# Refining a nanobody against a Veillonella DUF1659 protein

The starting design is a 119-residue nanobody modelled against a DUF1659 domain-containing protein from Veillonella. It lies along a target helix and the loop that follows it. All structures and outcomes here are computed, not measured.

Target sequence: MADATVKEVVKIQIRLDLGDKKVKSINIGNVNPELGNADFEEVGQVMANLCAYPYKDVVRVETTTMTPQA

Starting nanobody: EVQLVESGGGVVQPGGSLRLSCAASGFALNKYAMYWYRQAAGIERELIASINAGGGTHYVDSVKGRFTISRDNSENTMYLQMNSLRAEDTGLYYCATPVGLRARGNQVWGQGTLVTVSS

A model of the two together, with the target as the first chain:
């Protein structure tokens, strides 16, 4: 990885149980890449409490962009 | 200690009504979402109704219009009014809550109360 500029973007999708095998997805972009899975699960459980839907899981999506230097 | 205790289950005719109760202790139930699930024989538990801390409600299609979730904060008790009961409503009914919002926390569950709808 010589002379590349590295940018990391993390997004999460919180999924809540609507019953009848249906889910509600809440997408959160530009989250701190240094946060761990436990932090994201805590956010999901808070959102579930506020939205009256049980927490199901969270999906973490990482995008790494490597830009070559001139 | 956080506990939920369901009651009010019984045997009822099709078209009849029952009111289930979920008595909460160890926390104020109006500060957390509260859920009703049911479990028919051989099937996993299914969410059927919920109420958030602000009083907003959600129902699955199979119970919408027939079941009403509510709570009485002075009694620290959640209710499920079940009207127009059908044979397919037979099952074990549980209340649950995500009290204790620590990461990886499981829901707190009651023991369940049995509802049997039969002619």
């Amino acid at each position: 990885m010589a002379d590349a500029t590295v940018k990391e973007v993390v997004k999460i999708q919180i999924r809540l149980d609507l019953g009848d095998k249906k889910v509600k997805s809440i997408n959160i972009g530009n989250v701190n890449p240094e946060l761990g899975n436990a932090d994201f699960e805590e956010v999901g459980q808070v959102m579930a409490n506020l939205c009256a839907y049980p927490y199901k899981d969270v999906v973490r999506v990482e995008t790494t962009t490597m830009t070559p230097q001139a | 200690e956080v506990q939920l205790v369901e009651s009010g289950g019984g045997v009822v005719q099709p078209g009849g009504s029952l009111r289930l109760s979920c008595a909460a202790s160890g926390f104020a139930l109006n500060k957390y979402a509260m859920y009703w699930y049911r479990q028919a024989a051989g099937i996993e538990r299914e969410l059927i109704a919920s109420i958030n801390a602000g009083g907003g409600t959600h129902y699955v299609d199979s119970v919408k219009g027939r079941f009403t979730i509510s709570r009485d904060n002075s009694e620290n008790t959640m209710y499920l009014q079940m009207n127009s009961l059908r044979a397919e409503d037979t099952g074990l009914y549980y209340c649950a809550t995500p009290v204790g919002l620590r990461a990886r926390g499981n829901q707190v569950w009651g023991q369940g109360t049995l509802v049997t709808v039969s002619s």

Numbering is sequential along each chain, not by an antibody scheme, and residues are the nanobody's unless marked as the target's.

In CDR3, R104 rests on target A38 and E41, and L101 on target Q45. Further along the helix, Y32 and A33 of CDR1 meet target N49. In CDR2, S50, N52 and H58 hydrogen-bond to the target backbone at A52, L50 and L18, respectively. Y35 lies against the target loop at Y53 and P54, while framework residues L47 and V60 cover target L18 to D20, and D61 forms a salt bridge with target K22.

Each variant is compared with the baseline, the best design so far.

## 1. A103H/R104M

The CDR3 pair A103H/R104M leaves the ranking about the same, and the starting design remains the baseline. Methionine only grazes target E41, where arginine rested on both A38 and E41, and histidine loses alanine's faint touch on target Q45. The arginine's packing therefore seems to contribute little.

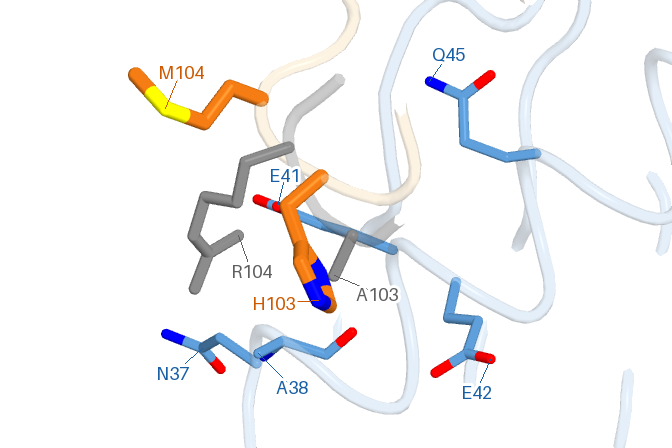
R104M and A103H, with old side chains in gray, new ones in orange, and target N37, A38, E41, E42 and Q45 in blue. The close-ups each come from a single predicted structure, whose polar contacts are dashed; the description keeps to bonds found in a majority of the models.

## 2. G56I/G100L

G56I/G100L has no clear effect on predicted binding and is not kept. In CDR2, isoleucine brushes target A52 just as glycine does, and in CDR3, leucine only just reaches target Q45. Hydrophobic bulk generally helps when it is buried, and neither side chain finds much to cover.

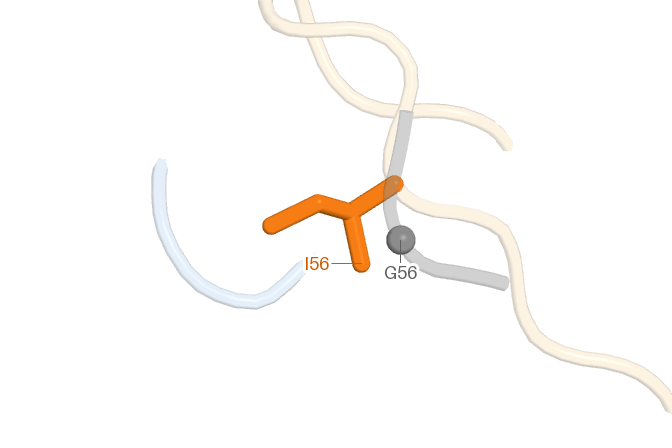
G56I, with no target residue near enough to draw.

## 3. A28T/G56I/G100L/G105N

A28T/G56I/G100L/G105N ranks higher and becomes the baseline. T28, L100 and N105 make no steady target contact, and I56 stays at the fringe of target A52. The new contacts come from the unchanged R102, which forms a salt bridge with target E42, packs against it, and hydrogen-bonds through its backbone to target Q45.

Replacing flexible glycines may reshape CDR3. Since G56I/G100L alone is neutral, A28T or G105N probably matters, perhaps together with that pair.

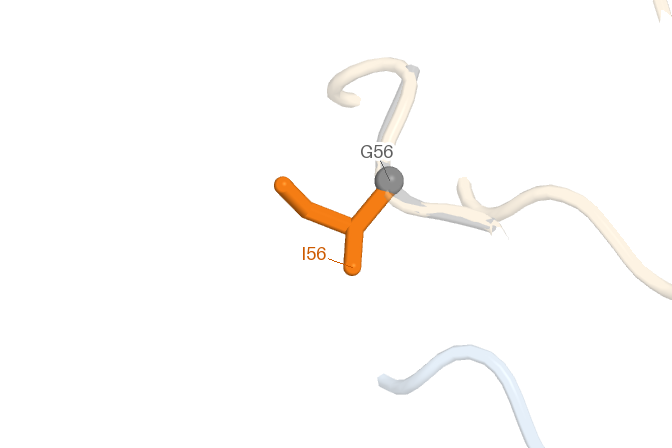
The G56I site in this variant, with no target residue within drawing range.

## 4. I56S/P98L

I56S/P98L is predicted to weaken binding greatly and is discarded. In the baseline, I56 and P98 only skim target A52 and N49, respectively. The variant cannot be placed reliably on the target, so contacts do not explain the loss. One possibility is that leucine disturbs the base of CDR3.

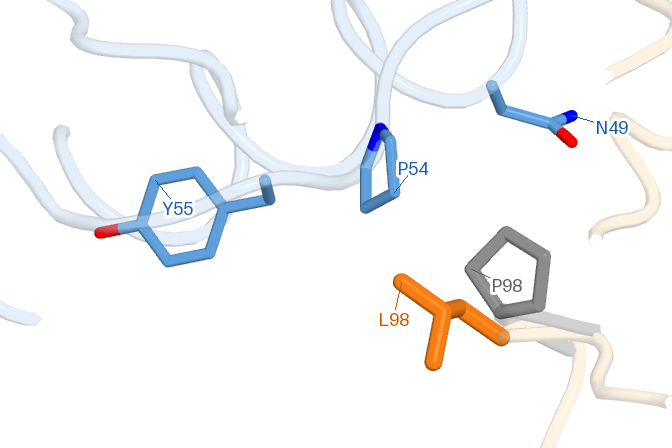
P98L, overlaid on the baseline pose, with target N49, P54 and Y55.

## 5. H58R

The single CDR2 substitution H58R ranks lower, so histidine stays. H58 hydrogen-bonds to the backbone of target L18 and leans on target Y53. Arginine bonds instead to the backbone of target C51 and lies against target A52 and Y53, while A103 loses a backbone hydrogen bond to target Q45. The longer side chain may shift the nanobody at the expense of CDR3.

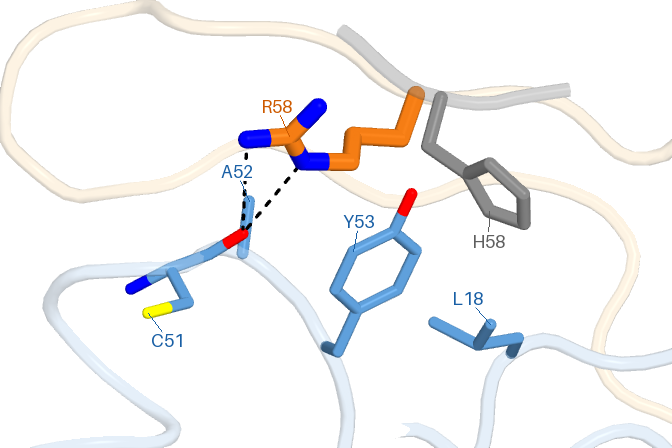
H58R beside target L18, C51, A52 and Y53.

## 6. I56G

The reversion I56G ranks about level with the baseline, which keeps I56. Either residue makes only glancing contact with target A52, suggesting that the isoleucine is not needed for the gain in variant 3.

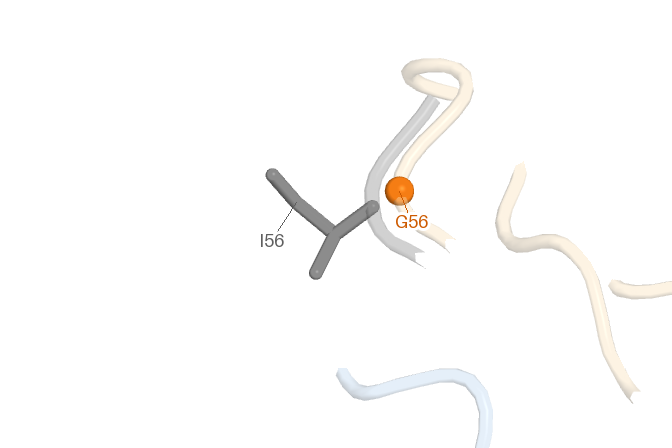
I56G, with no target residue close enough to appear.

## 7. A53P/P98Q

A53P/P98Q is predicted to strengthen binding, and both substitutions are carried forward. Position 53 in CDR2 grazes target N49 before and after. Q98 reaches much further than P98, which also only grazed that residue: its backbone hydrogen-bonds to target Q45, and its side chain lies along target P54 and Y55 and bonds to the latter's backbone.

Elsewhere, Y35 and N52 gain bonds to the target backbone at Y53 and N49, respectively, and L100 settles on target Q45. R102 lets go of target E42, and A33 no longer packs against target N49. Glutamine's amide suits an exposed loop backbone and is the likelier cause of the gain, but its effect is not separated from that of A53P.

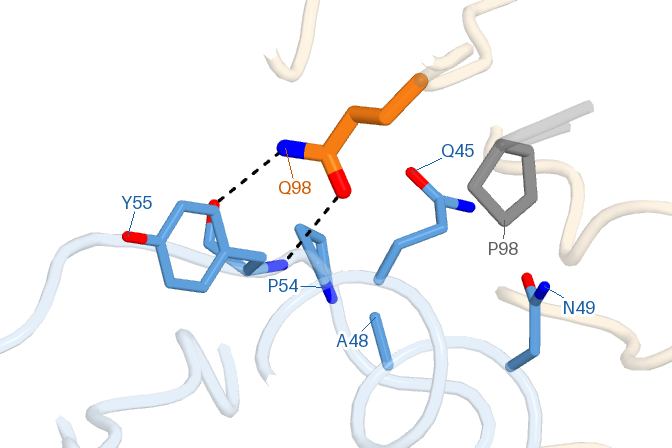
P98Q among target Q45, A48, N49, P54 and Y55.

## 8. Y35M/S50Y/H58Y/Q98M

Y35M/S50Y/H58Y/Q98M ranks far lower and is dropped. All four original side chains hydrogen-bond to the target backbone between C51 and Y55. Methionine is a poor replacement for such bonds, and tyrosine needs much more room than serine. With no dependable model of the complex, the loss cannot be assigned to any one substitution.

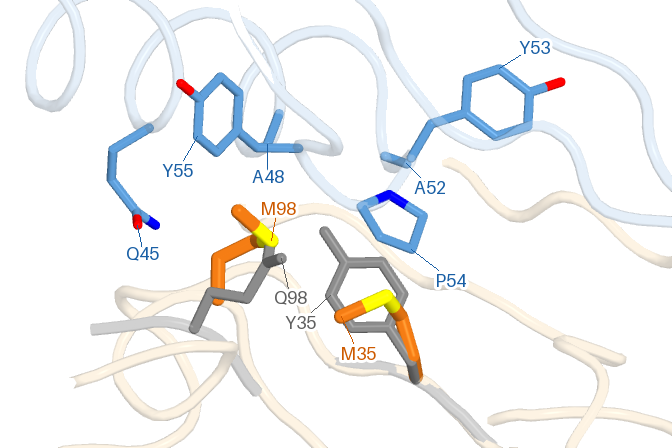
Q98M and Y35M, overlaid on the baseline pose, with target Q45, A48 and A52 to Y55.

## 9. N52D/H58R/L100T/A103L

Predicted binding weakens sharply with N52D/H58R/L100T/A103L, and the baseline stands. N52 and H58 normally bond to the target backbone at the end of the helix, while L100 rests on target E42 and Q45, and A103 on target A38. The variant's placement is uncertain. Aspartate cannot donate hydrogen bonds as asparagine does, and H58R ranked lower in an earlier background, so both are plausible contributors.

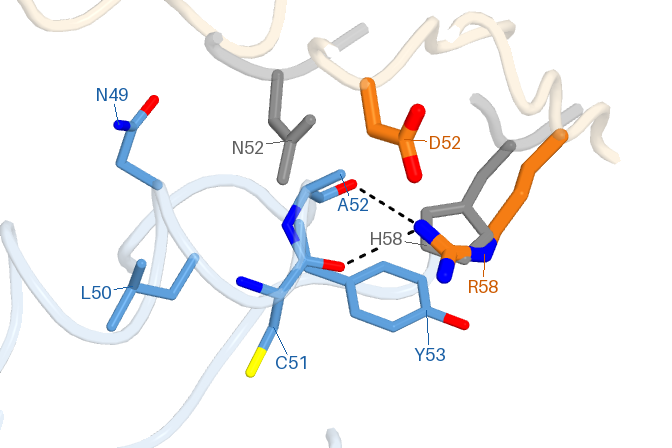
H58R and N52D beside target N49 to Y53.

## 10. H58I/Q98I

H58I/Q98I falls far down the ranking and is not adopted. In this baseline, H58 hydrogen-bonds to target Y53 and to the backbone of target C51, and Q98 to the backbone of target Y55. Isoleucine side chains can make none of these bonds, which may be why no convincing pose emerges.

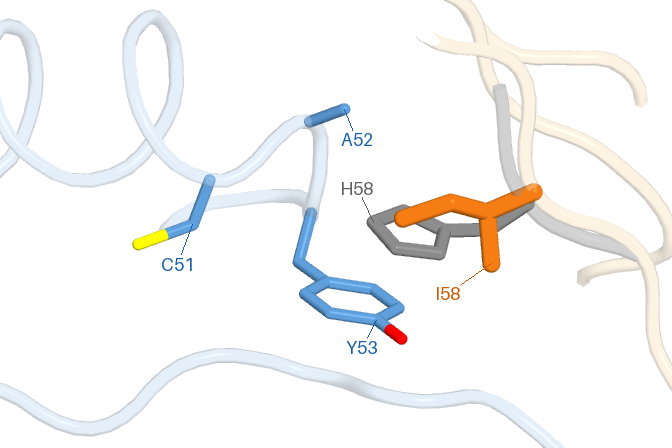
H58I, overlaid on the baseline pose, with target C51, A52 and Y53.

## 11. Q98F

On its own, Q98F is predicted to weaken binding greatly, so glutamine stays. Phenylalanine packs against target Q45 and P54, but the hydrogen bonds to target Q45 and Y55 disappear, as does the packing on the latter. Because this variant isolates position 98, it is the clearest sign that hydrophobic contact does not replace glutamine's fit and polar bonds.

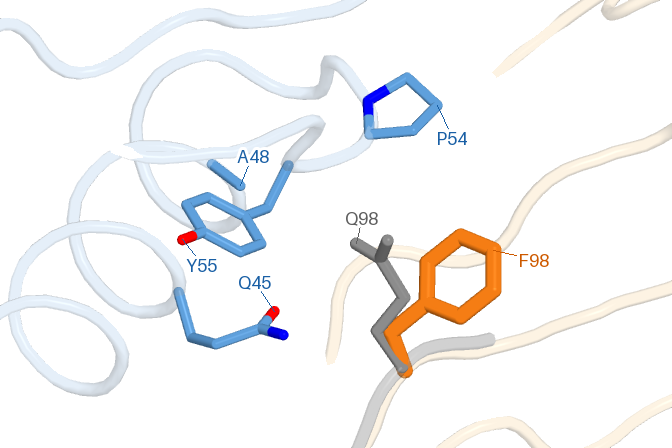
Q98F with target Q45, A48, P54 and Y55.

## 12. Y35F/P53T

Y35F/P53T ranks far below the baseline and is set aside. Phenylalanine keeps the ring that Y35 lays against target Y53 and P54, but lacks the hydroxyl that bonds to the backbone of target Y53. P53 hardly reaches target N49, though it may shape CDR2. The variant has no reliable pose, and either change could be responsible.

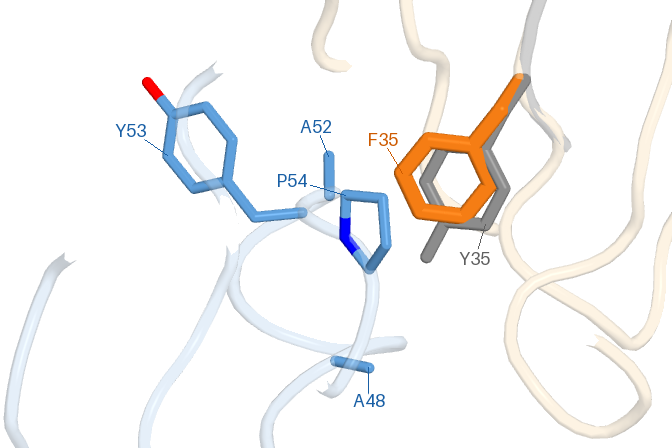
Y35F, overlaid on the baseline pose, with target A48, A52, Y53 and P54.

## 13. Y35L/V99W

With Y35L/V99W, binding is predicted to be much weaker, and neither substitution is kept. Leucine removes both the ring and the hydroxyl that face the target loop. Tryptophan adds considerable bulk to CDR3, where valine only brushes target Q45. Lost bonding and crowding are both possible causes, but the modelled complex is too uncertain to distinguish them.

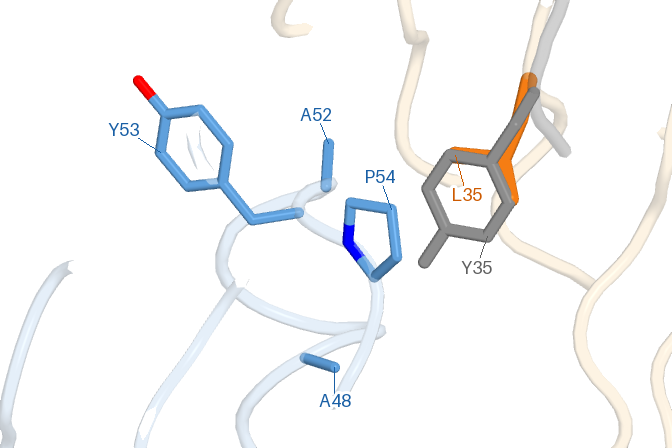
Y35L near target A48, A52, Y53 and P54.

## 14. S50P/Q98L

S50P/Q98L ranks much lower, leaving the baseline unchanged. The pair removes the side-chain groups that bond to the target backbone at A52 and Y55, and proline may also distort the strand leading into CDR2. No trustworthy pose is available to test either explanation.

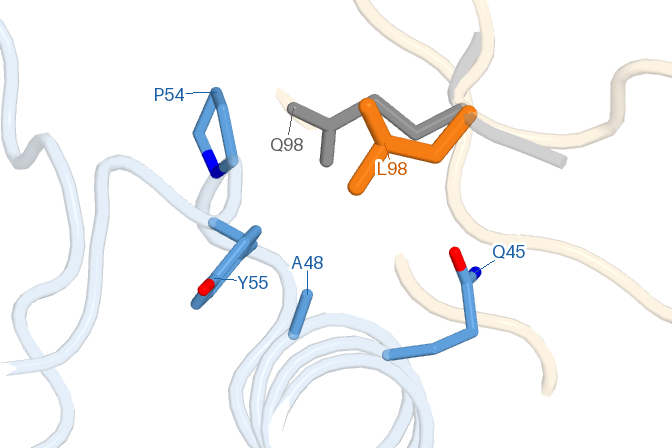
Q98L, overlaid on the baseline pose, with target Q45, A48, P54 and Y55.

## 15. Y32K

Y32K, in CDR1, is predicted to strengthen binding and joins the baseline. Lysine, like tyrosine, only skims target Q45 and N49. Elsewhere, I56 now packs against target A52, and N105 stops packing against target Q45. These small shifts do not clearly explain the gain. A positive charge may complement a target helix carrying E41 and E42, although K32 forms no salt bridge.

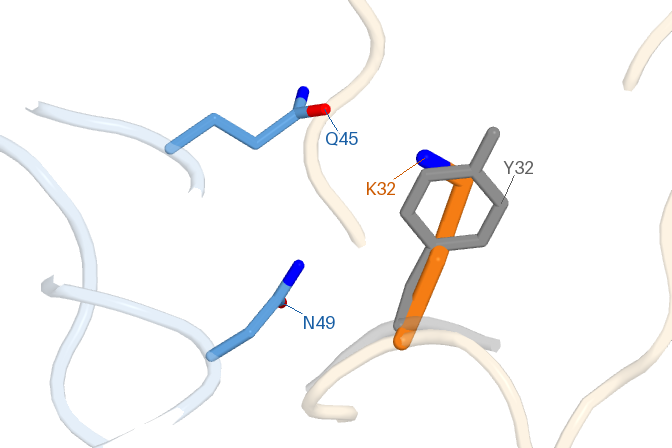
Y32K beside target Q45 and N49.

## 16. H58F/L100T

H58F/L100T ranks far lower and is rejected. Phenylalanine lacks the ring nitrogens through which H58 bonds to target C51 and Y53, and threonine is shorter than the leucine that spans target E41, E42 and Q45. The variant cannot be positioned with confidence, perhaps because both ends of the interface suffer together.

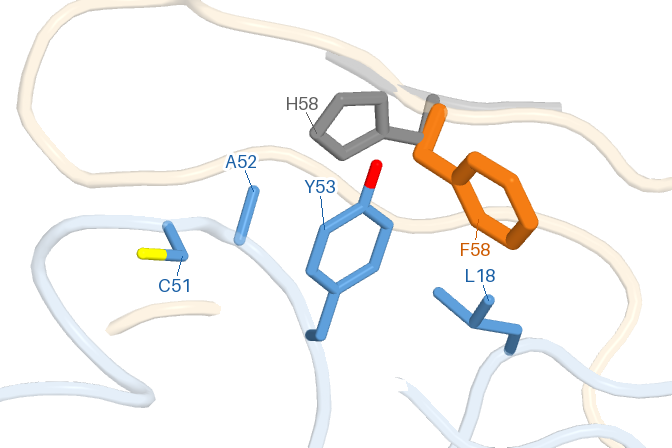
H58F with target L18, C51, A52 and Y53.

## 17. A33L/Q98M

A33L/Q98M brings a large drop in predicted binding and is not retained. The backbone of A33 hydrogen-bonds to target N49, a close approach that leucine might obstruct. Methionine has roughly glutamine's length but no amide to offer target Y55. Both explanations are tentative, since the variant lacks a reliable pose.

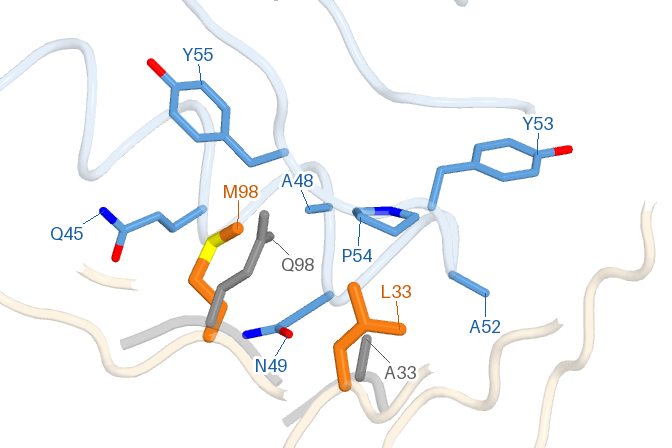
A33L and Q98M with target Q45, A48, N49 and A52 to Y55.

## 18. K32V/I51Y

K32V/I51Y ranks far lower, so K32 and I51 remain. Valine keeps a light touch on target N49 but not on target Q45, and position 51 in CDR2 only grazes target A52 either way. The larger changes are indirect: L47 gains packing on target L18, but Q98 loses its backbone bond to target Q45, and L100 leaves target E41 and E42. This suggests that the nanobody tilts away from the helix, through either substitution or both.

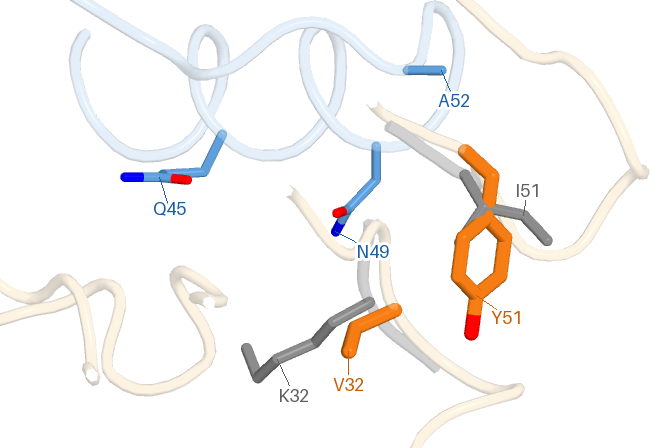
K32V and I51Y with target Q45, N49 and A52.

## The final design

The best design is variant 15, which carries A28T/Y32K/A53P/G56I/P98Q/G100L/G105N. It ranks far higher than the start, and its interface is predicted with moderate confidence.

Final nanobody: EVQLVESGGGVVQPGGSLRLSCAASGFTLNKKAMYWYRQAAGIERELIASINPGGITHYVDSVKGRFTISRDNSENTMYLQMNSLRAEDTGLYYCATQVLLRARNNQVWGQGTLVTVSS

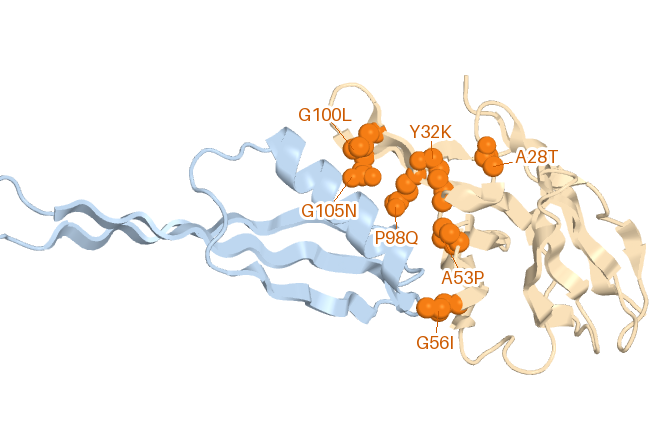
The whole final complex, with the target in pale blue, the nanobody in pale orange and side chains that differ from the start as orange spheres.

## What this target wants from a binder

The predictions favor side chains that hydrogen-bond to the target's backbone from N49 to Y55, where the helix ends and the loop begins. Tyrosine at 35, serine at 50, asparagine at 52, histidine at 58 and glutamine at 98 supply these bonds, and all but the serine add packing. The direct evidence is at 58 and 98, as the other three are changed only in combinations.

Along the helix, the favored design has a small residue at 33 whose backbone reaches target N49, leucine at 100 across target E41, E42 and Q45, and alanine at 103 against target A38. Asparagine at 105, without steady contact when introduced, ends up bonding to target E41 and Q45 and resting on target Y55. At the rim, lysine is preferred to tyrosine at 32, while 56 accepts glycine or isoleucine.

The predictions argue against arginine at 58 and, above all, against trading the central hydrogen-bonding side chains for hydrophobic ones. Every variant that puts leucine, isoleucine, methionine or phenylalanine at 35, 58 or 98 ranks far lower.